Scientist: The target is a bacterial DUF4258 domain-containing protein.

Target sequence: MKRIRLSTHACEQALERGATEAEAEEAIRKGSREPATRGREMCRYNFVFNRTWQGKRYSIKQVAPVIKEEANEIVVITVYTFYF

Starting minibinder: QEPIRARVDELVFRGDVVAILTGNPEVLAVLRDNRLRARMPDGEVFTWDLRLRGDTAEIFSNGELVARFRARYVQ

The two are predicted to dock like this:
């Protein structure tokens, strides 16, 4: 398995959006993959949440890293989250 | 063949557009062909599958149910 590296921007976006680096990595390893813009890929993985985020309760947190797969590593460009 | 307008407790309606609030910047999803699509400000597009079950709309991601919405029809 290639190493996964989060860019500084991806780390900041994950933190702001309520995802850990471990969750982003799990979404890359276990999640679905689909095409993203600029020749990148997006991963998606649903985590059971059952918690409050920004004053509202949600059952599911979907973590969606956007990645660029290179020869020796997977670079995480940014991380999106969706709460359901 | 009639499009179905859905009203859900957590969505903002803007005409016939269904919006999903996702906990990050407010994201508007447009229903088309049983899919919800959301375009992020940076141009990325996310989709979810939609299934209607009676007056309930169900949203799926990767075959997994992630949300339920109450659907209401306006003629």
């Amino acid at each position: 398995m290639k190493r996964i590296r989060l860019s500084t921007h991806a780390c900041e976006q994950a933190l702001e959006r309520g995802a850990t680096e471990a969750e982003a990595e799990e979404a890359i390893r276990k999640g679905s993959r689909e095409p993203a813009t600029r020749g990148r890929e997006m991963c998606r993985y649903n985590f059971v949440f059952n918690r409050t985020w920004q004053g509202k309760r949600y059952s599911i947190k979907q973590v969606a890293p956007v990645i660029k797969e290179e020869a020796n590593e997977i670079v995480v460009i940014t991380v999106y989250t969706f709460y359901f | 063949q009639e499009p179905i307008r859905a009203r859900v407790d957590e969505l903002v309606f803007r005409g016939d557009v269904v919006a999903i609030l996702t906990g990050n910047p407010e994201v508007l999803a447009v229903l088309r062909d049983n899919r919800l699509r959301a375009r992020m400000p940076d141009g990325e597009v996310f989709t979810w599958d939609l299934r209607l079950r009676g007056d309930t709309a169900e949203i799926f991601s990767n075959g997994e149910l992630v949300a339920r919405f109450r659907a209401r029809y306006v003629q």

Every structure and binding outcome here is predicted, not measured.

In the first round, what do the binder substitutions E44->D and E64->Q do?

Colleague: Predicted affinity holds level, so the starting design remains the incumbent. The shorter D44 still hydrogen-bonds to target T37 but stops packing against T37 and Y80. Q64 likewise keeps its hydrogen bond to target N46 and loses the packing. New contacts elsewhere, including binder N24 with target R17, may compensate.

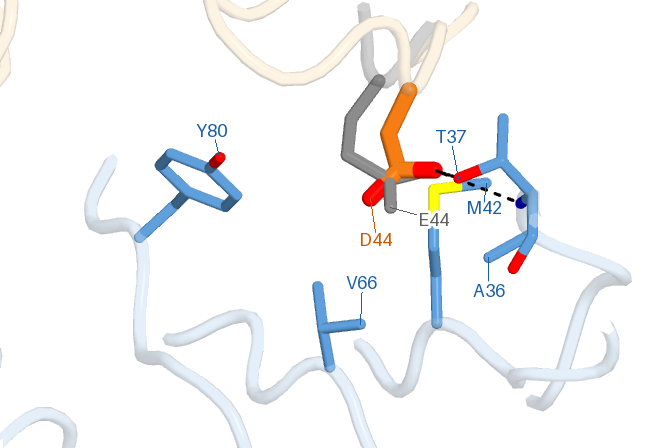
E44->D near target T37 and Y80, with the old side chain gray, the new one orange and target residues blue. In every panel, a dashed line is a polar contact in that particular model; a bond that most other predictions lack is treated as absent in the text.

Scientist: What about E26->D?

Colleague: Predicted affinity is about the same, and the incumbent stays. Neither acid makes lasting contact with the target from this binder loop, which may be why length matters little.

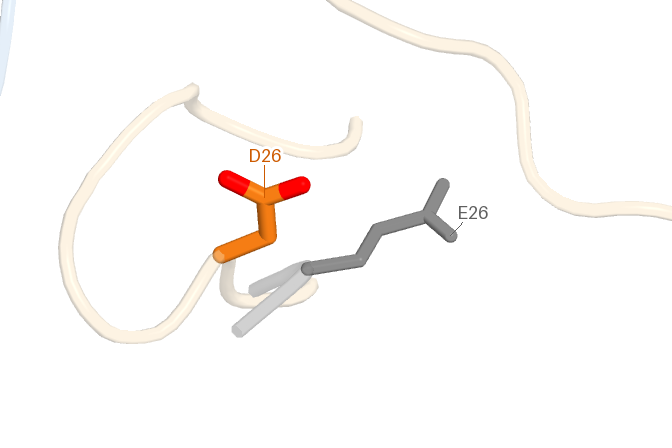
E26->D, with no target residue near enough to draw.

Scientist: How does T47->K fare?

Colleague: It lowers predicted affinity. T47, in the binder's fifth strand, makes a backbone hydrogen bond to target R44, while the lysine variant has no reliable placement. A positive charge beside arginine may be unfavorable, as may losing threonine's preference for strands.

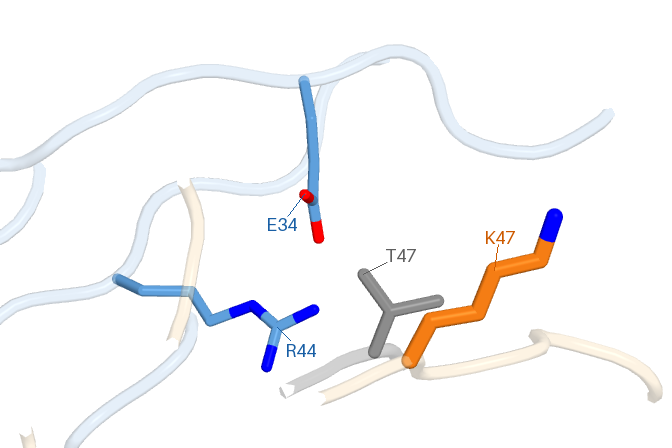
T47->K beside target E34 and R44.

Scientist: And D42->G?

Colleague: Predicted affinity falls sharply, and the binding geometry becomes uncertain. The binder's loop aspartate hydrogen-bonds to target Y80. Glycine removes that side chain and probably loosens the loop too.

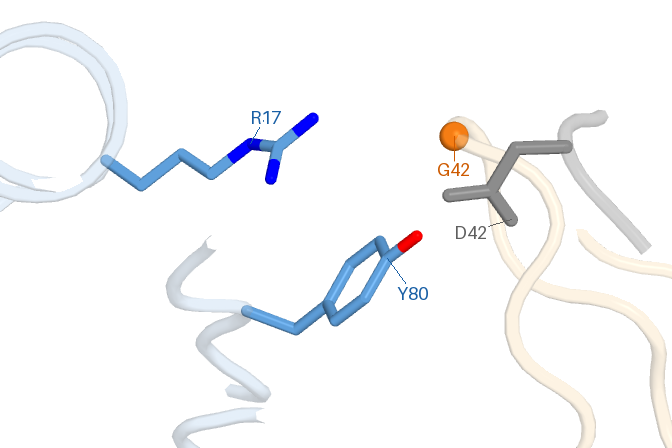
D42->G overlaid on the earlier pose, with target R17 and Y80.

Scientist: What happens with V8->P?

Colleague: Predicted affinity rises sharply, making this the incumbent. Valine has no persistent target contact from this loop, and proline only grazes target K56. Elsewhere, binder T22 gains packing against target F84, and binder D42 against target Y80. Proline's own contact hardly explains the gain, but its ring may hold the backbone in a helpful shape.

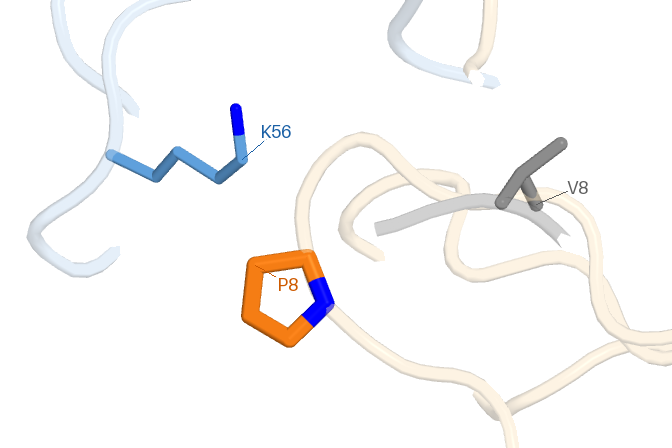
V8->P near target K56, with the old binder overlaid on the new pose.

Scientist: With P8 in place, what does V66->L do?

Colleague: It raises predicted affinity, and L66 is carried forward. Valine, in the binder's seventh strand, rests against target F84. Leucine keeps that contact and also reaches target N46, so its extra length plausibly fills the space better, although binder N24 loses a hydrogen bond to the backbone of target T81.

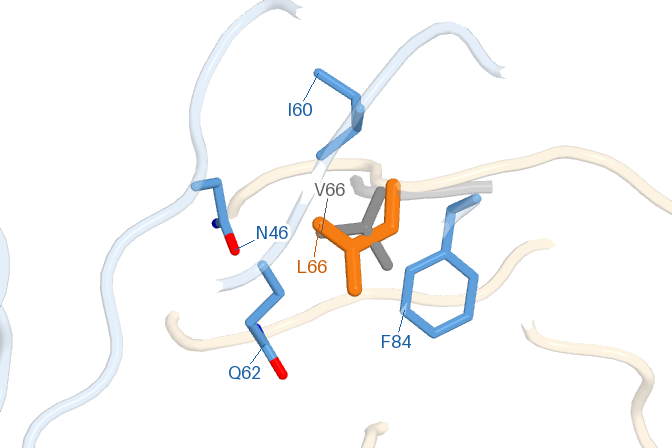
V66->L among target N46, I60, Q62 and F84.

Scientist: How about L21->S?

Colleague: There is no real change in predicted affinity, so L21 stays. This loop leucine only brushes target Y83, and serine brushes target Y58 and Y83. Such a peripheral position seems to gain little from hydrophobic bulk.

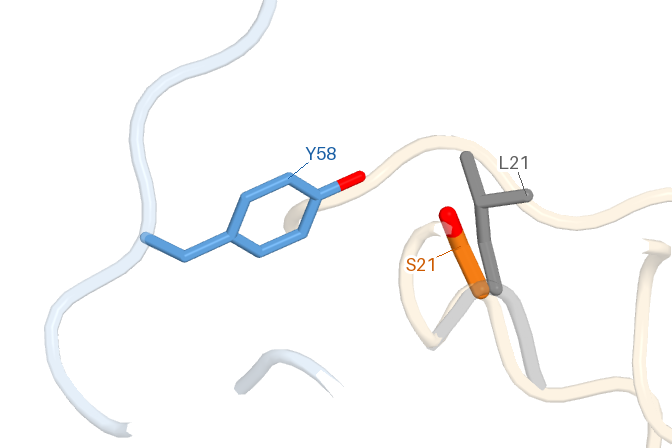
L21->S near target Y58.

Scientist: What comes of pairing F46->I with W48->Y?

Colleague: A steep fall in predicted affinity, with no dependable model of the complex. Both sit in the binder's fifth strand. F46 lies against target M42, R44, A64, Y80 and F82, while W48 hydrogen-bonds to target Q62 and packs against F82 and F84. Shrinking both may remove too much packing, but this round cannot separate their effects.

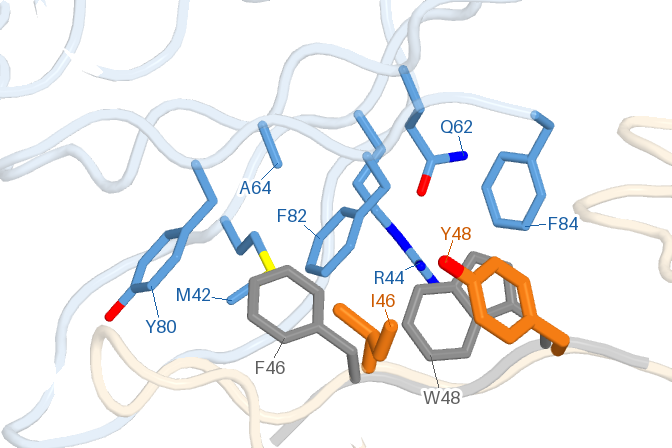
F46->I and W48->Y overlaid on the earlier pose, with target R44, Q62, Y80, F82 and F84.

Scientist: And P8->D with G43->R?

Colleague: Predicted affinity drops far below the incumbent's, and the binder cannot be placed with confidence. P8 lightly touches target K56, and G43, in the binder's fifth strand, lightly touches target T37. Losing proline's rigidity or crowding the glycine site could each be responsible.

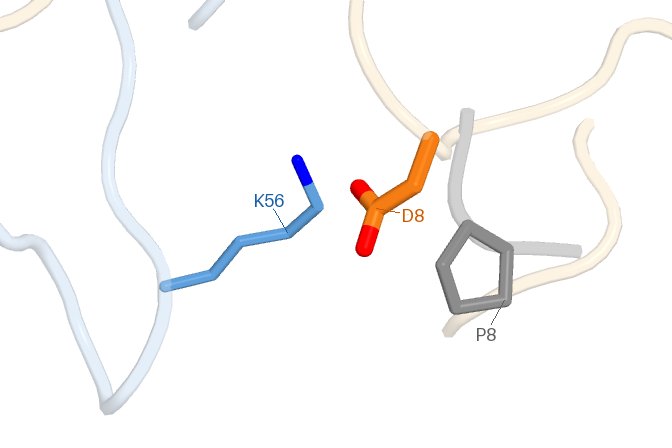
P8->D overlaid on the earlier pose, with target K56.

Scientist: What about V27->I with F46->I?

Colleague: Predicted affinity rises, and the pair joins P8 and L66 in the incumbent. Position 27, in the binder's third strand, meets target F82 before and after. I46 keeps target R44 and F82 but gives up M42, A64 and Y80. Binder N24 regains its bond to target T81, binder T47 adds one to target R44, and binder E44 shifts its packing from target M42 to V66.

One side chain grows as the other shrinks, which may improve the fit around target F82, though neither earns the credit alone. Isoleucine's acceptability here casts suspicion on W48->Y in the earlier pair, but that variant lacks I27.

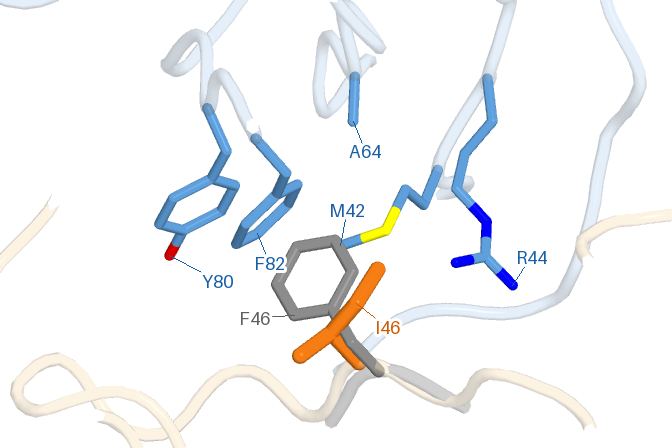
F46->I among target M42, R44, A64, Y80 and F82.

Scientist: What does E44->H do?

Colleague: Predicted affinity falls a long way. From the binder's fifth strand, glutamate hydrogen-bonds to the side chain and backbone of target T37 and packs against T37, V66 and Y80. With histidine the binder sits differently, and this residue meets target N50 and S59. Since aspartate keeps the T37 bonds, a carboxylate appears to be what suits this site.

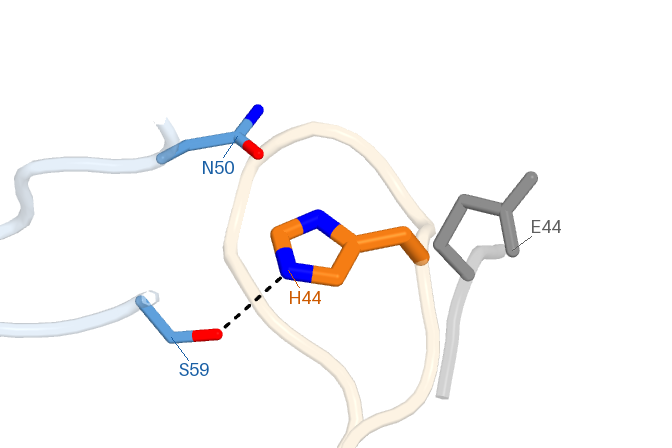
E44->H near target N50 and S59, with the old binder overlaid on the new pose.

Scientist: How does F69->M turn out?

Colleague: It brings a large fall in predicted affinity. Both side chains reach target F84 from the binder's seventh strand, but the binding arrangement changes. That shared contact doesn't explain the loss; perhaps a rigid ring supports the interface better than flexible methionine.

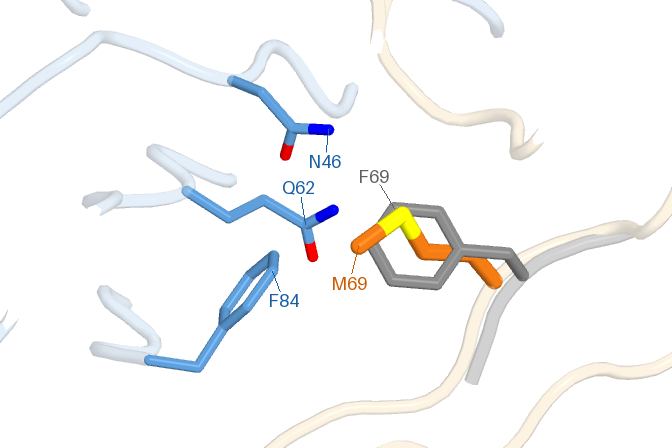
F69->M near target N46, Q62 and F84, with the old binder overlaid on the new pose.

Scientist: And T22->L?

Colleague: Predicted affinity plunges, leaving no trustworthy pose. This loop threonine nestles against target F82 and F84, and its backbone hydrogen-bonds to that of target Y83. Leucine may be too bulky to let the backbones approach.

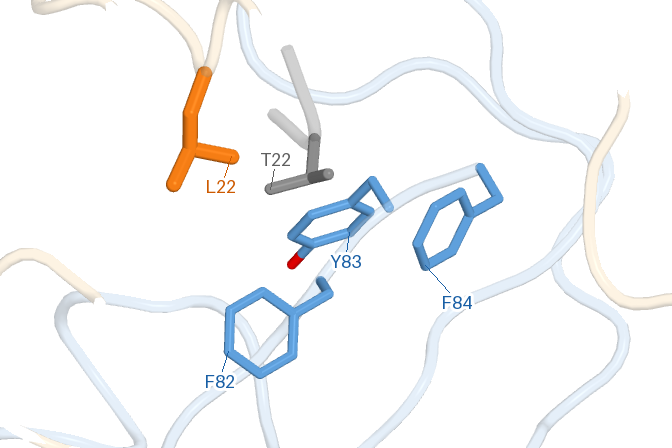
T22->L overlaid on the earlier pose, with target F82, Y83 and F84.

Scientist: What follows from I27->M with W48->A?

Colleague: Predicted affinity falls heavily, and the binder's placement is unresolved. Alanine removes the indole that bonds to target Q62 and covers F82 and F84, while methionine replaces a branched contact with target F82. Losing tryptophan is a plausible cause, but no round changes it alone.

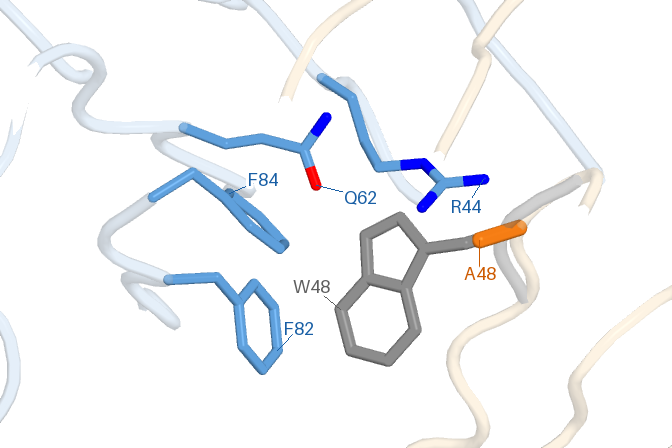
W48->A overlaid on the earlier pose, with target R44, Q62, F82 and F84.

Scientist: What about N62->Q?

Colleague: Predicted affinity is much lower. The binder's loop asparagine only skims target S32, and glutamine skims target K56 in an altered pose. These faint contacts don't account for the loss.

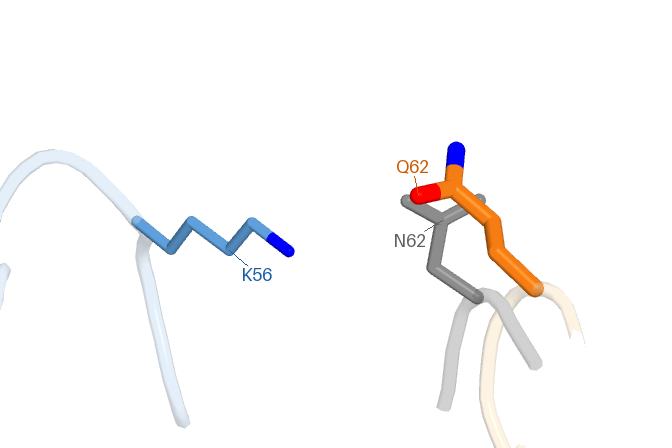
N62->Q near target K56, with the old binder overlaid on the new pose.

Scientist: How does I46->Q fare?

Colleague: Predicted affinity falls steeply. Packing against target R44 and F82 gives way to a different arrangement, with glutamine hydrogen-bonded to target S59. The original site accommodates phenylalanine or isoleucine, so it probably disfavors a polar amide.

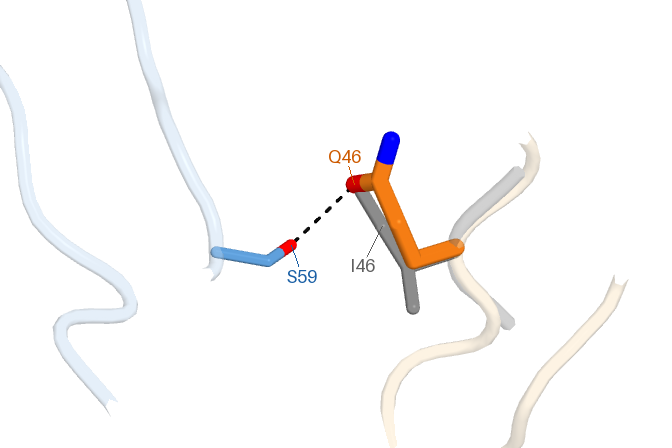
I46->Q near target S59, with the old binder overlaid on the new pose.

Scientist: Which design ranks highest overall?

Colleague: The incumbent carrying V8->P, V27->I, F46->I and V66->L, whose predicted affinity is far above the start's and whose interface is confidently modelled.

Its sequence: QEPIRARPDELVFRGDVVAILTGNPEILAVLRDNRLRARMPDGEVITWDLRLRGDTAEIFSNGELLARFRARYVQ

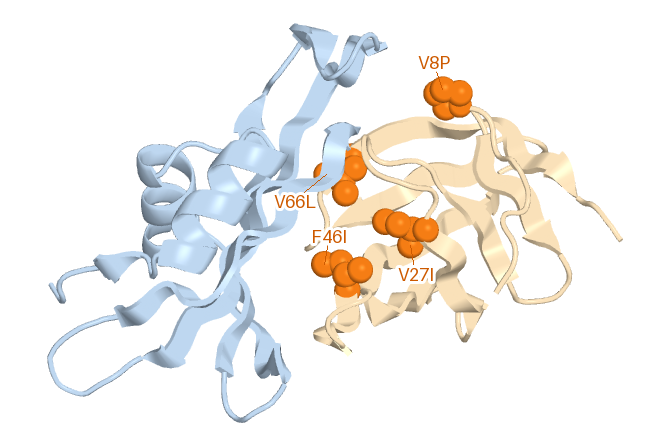
The whole final complex, with the target pale blue, the binder pale orange and side chains that differ from the start as orange spheres.

Scientist: What does this target want from a binder?

Colleague: The predictions favor nonpolar cover over the target's aromatic Y80, F82 and F84, supplied by binder I27, M40, I46, W48, I59, L66, A67 and F69. In the binder, they prefer leucine to valine at 66, phenylalanine to methionine at 69, isoleucines together at 27 and 46, and probably tryptophan at 48.

Around that patch they favor hydrogen bonds: an acid at binder 44 for target T37, binder D42 for target Y80, binder T47 for target R44, and a compact T22 pairing with the backbone of target Y83. Binder P8 and N62 are preferred despite making little direct contact, while positions 21 and 26 tolerate the substitutions tried.

They argue against giving the binder glycine at 42, histidine at 44, glutamine at 46 or 62, lysine at 47 or leucine at 22.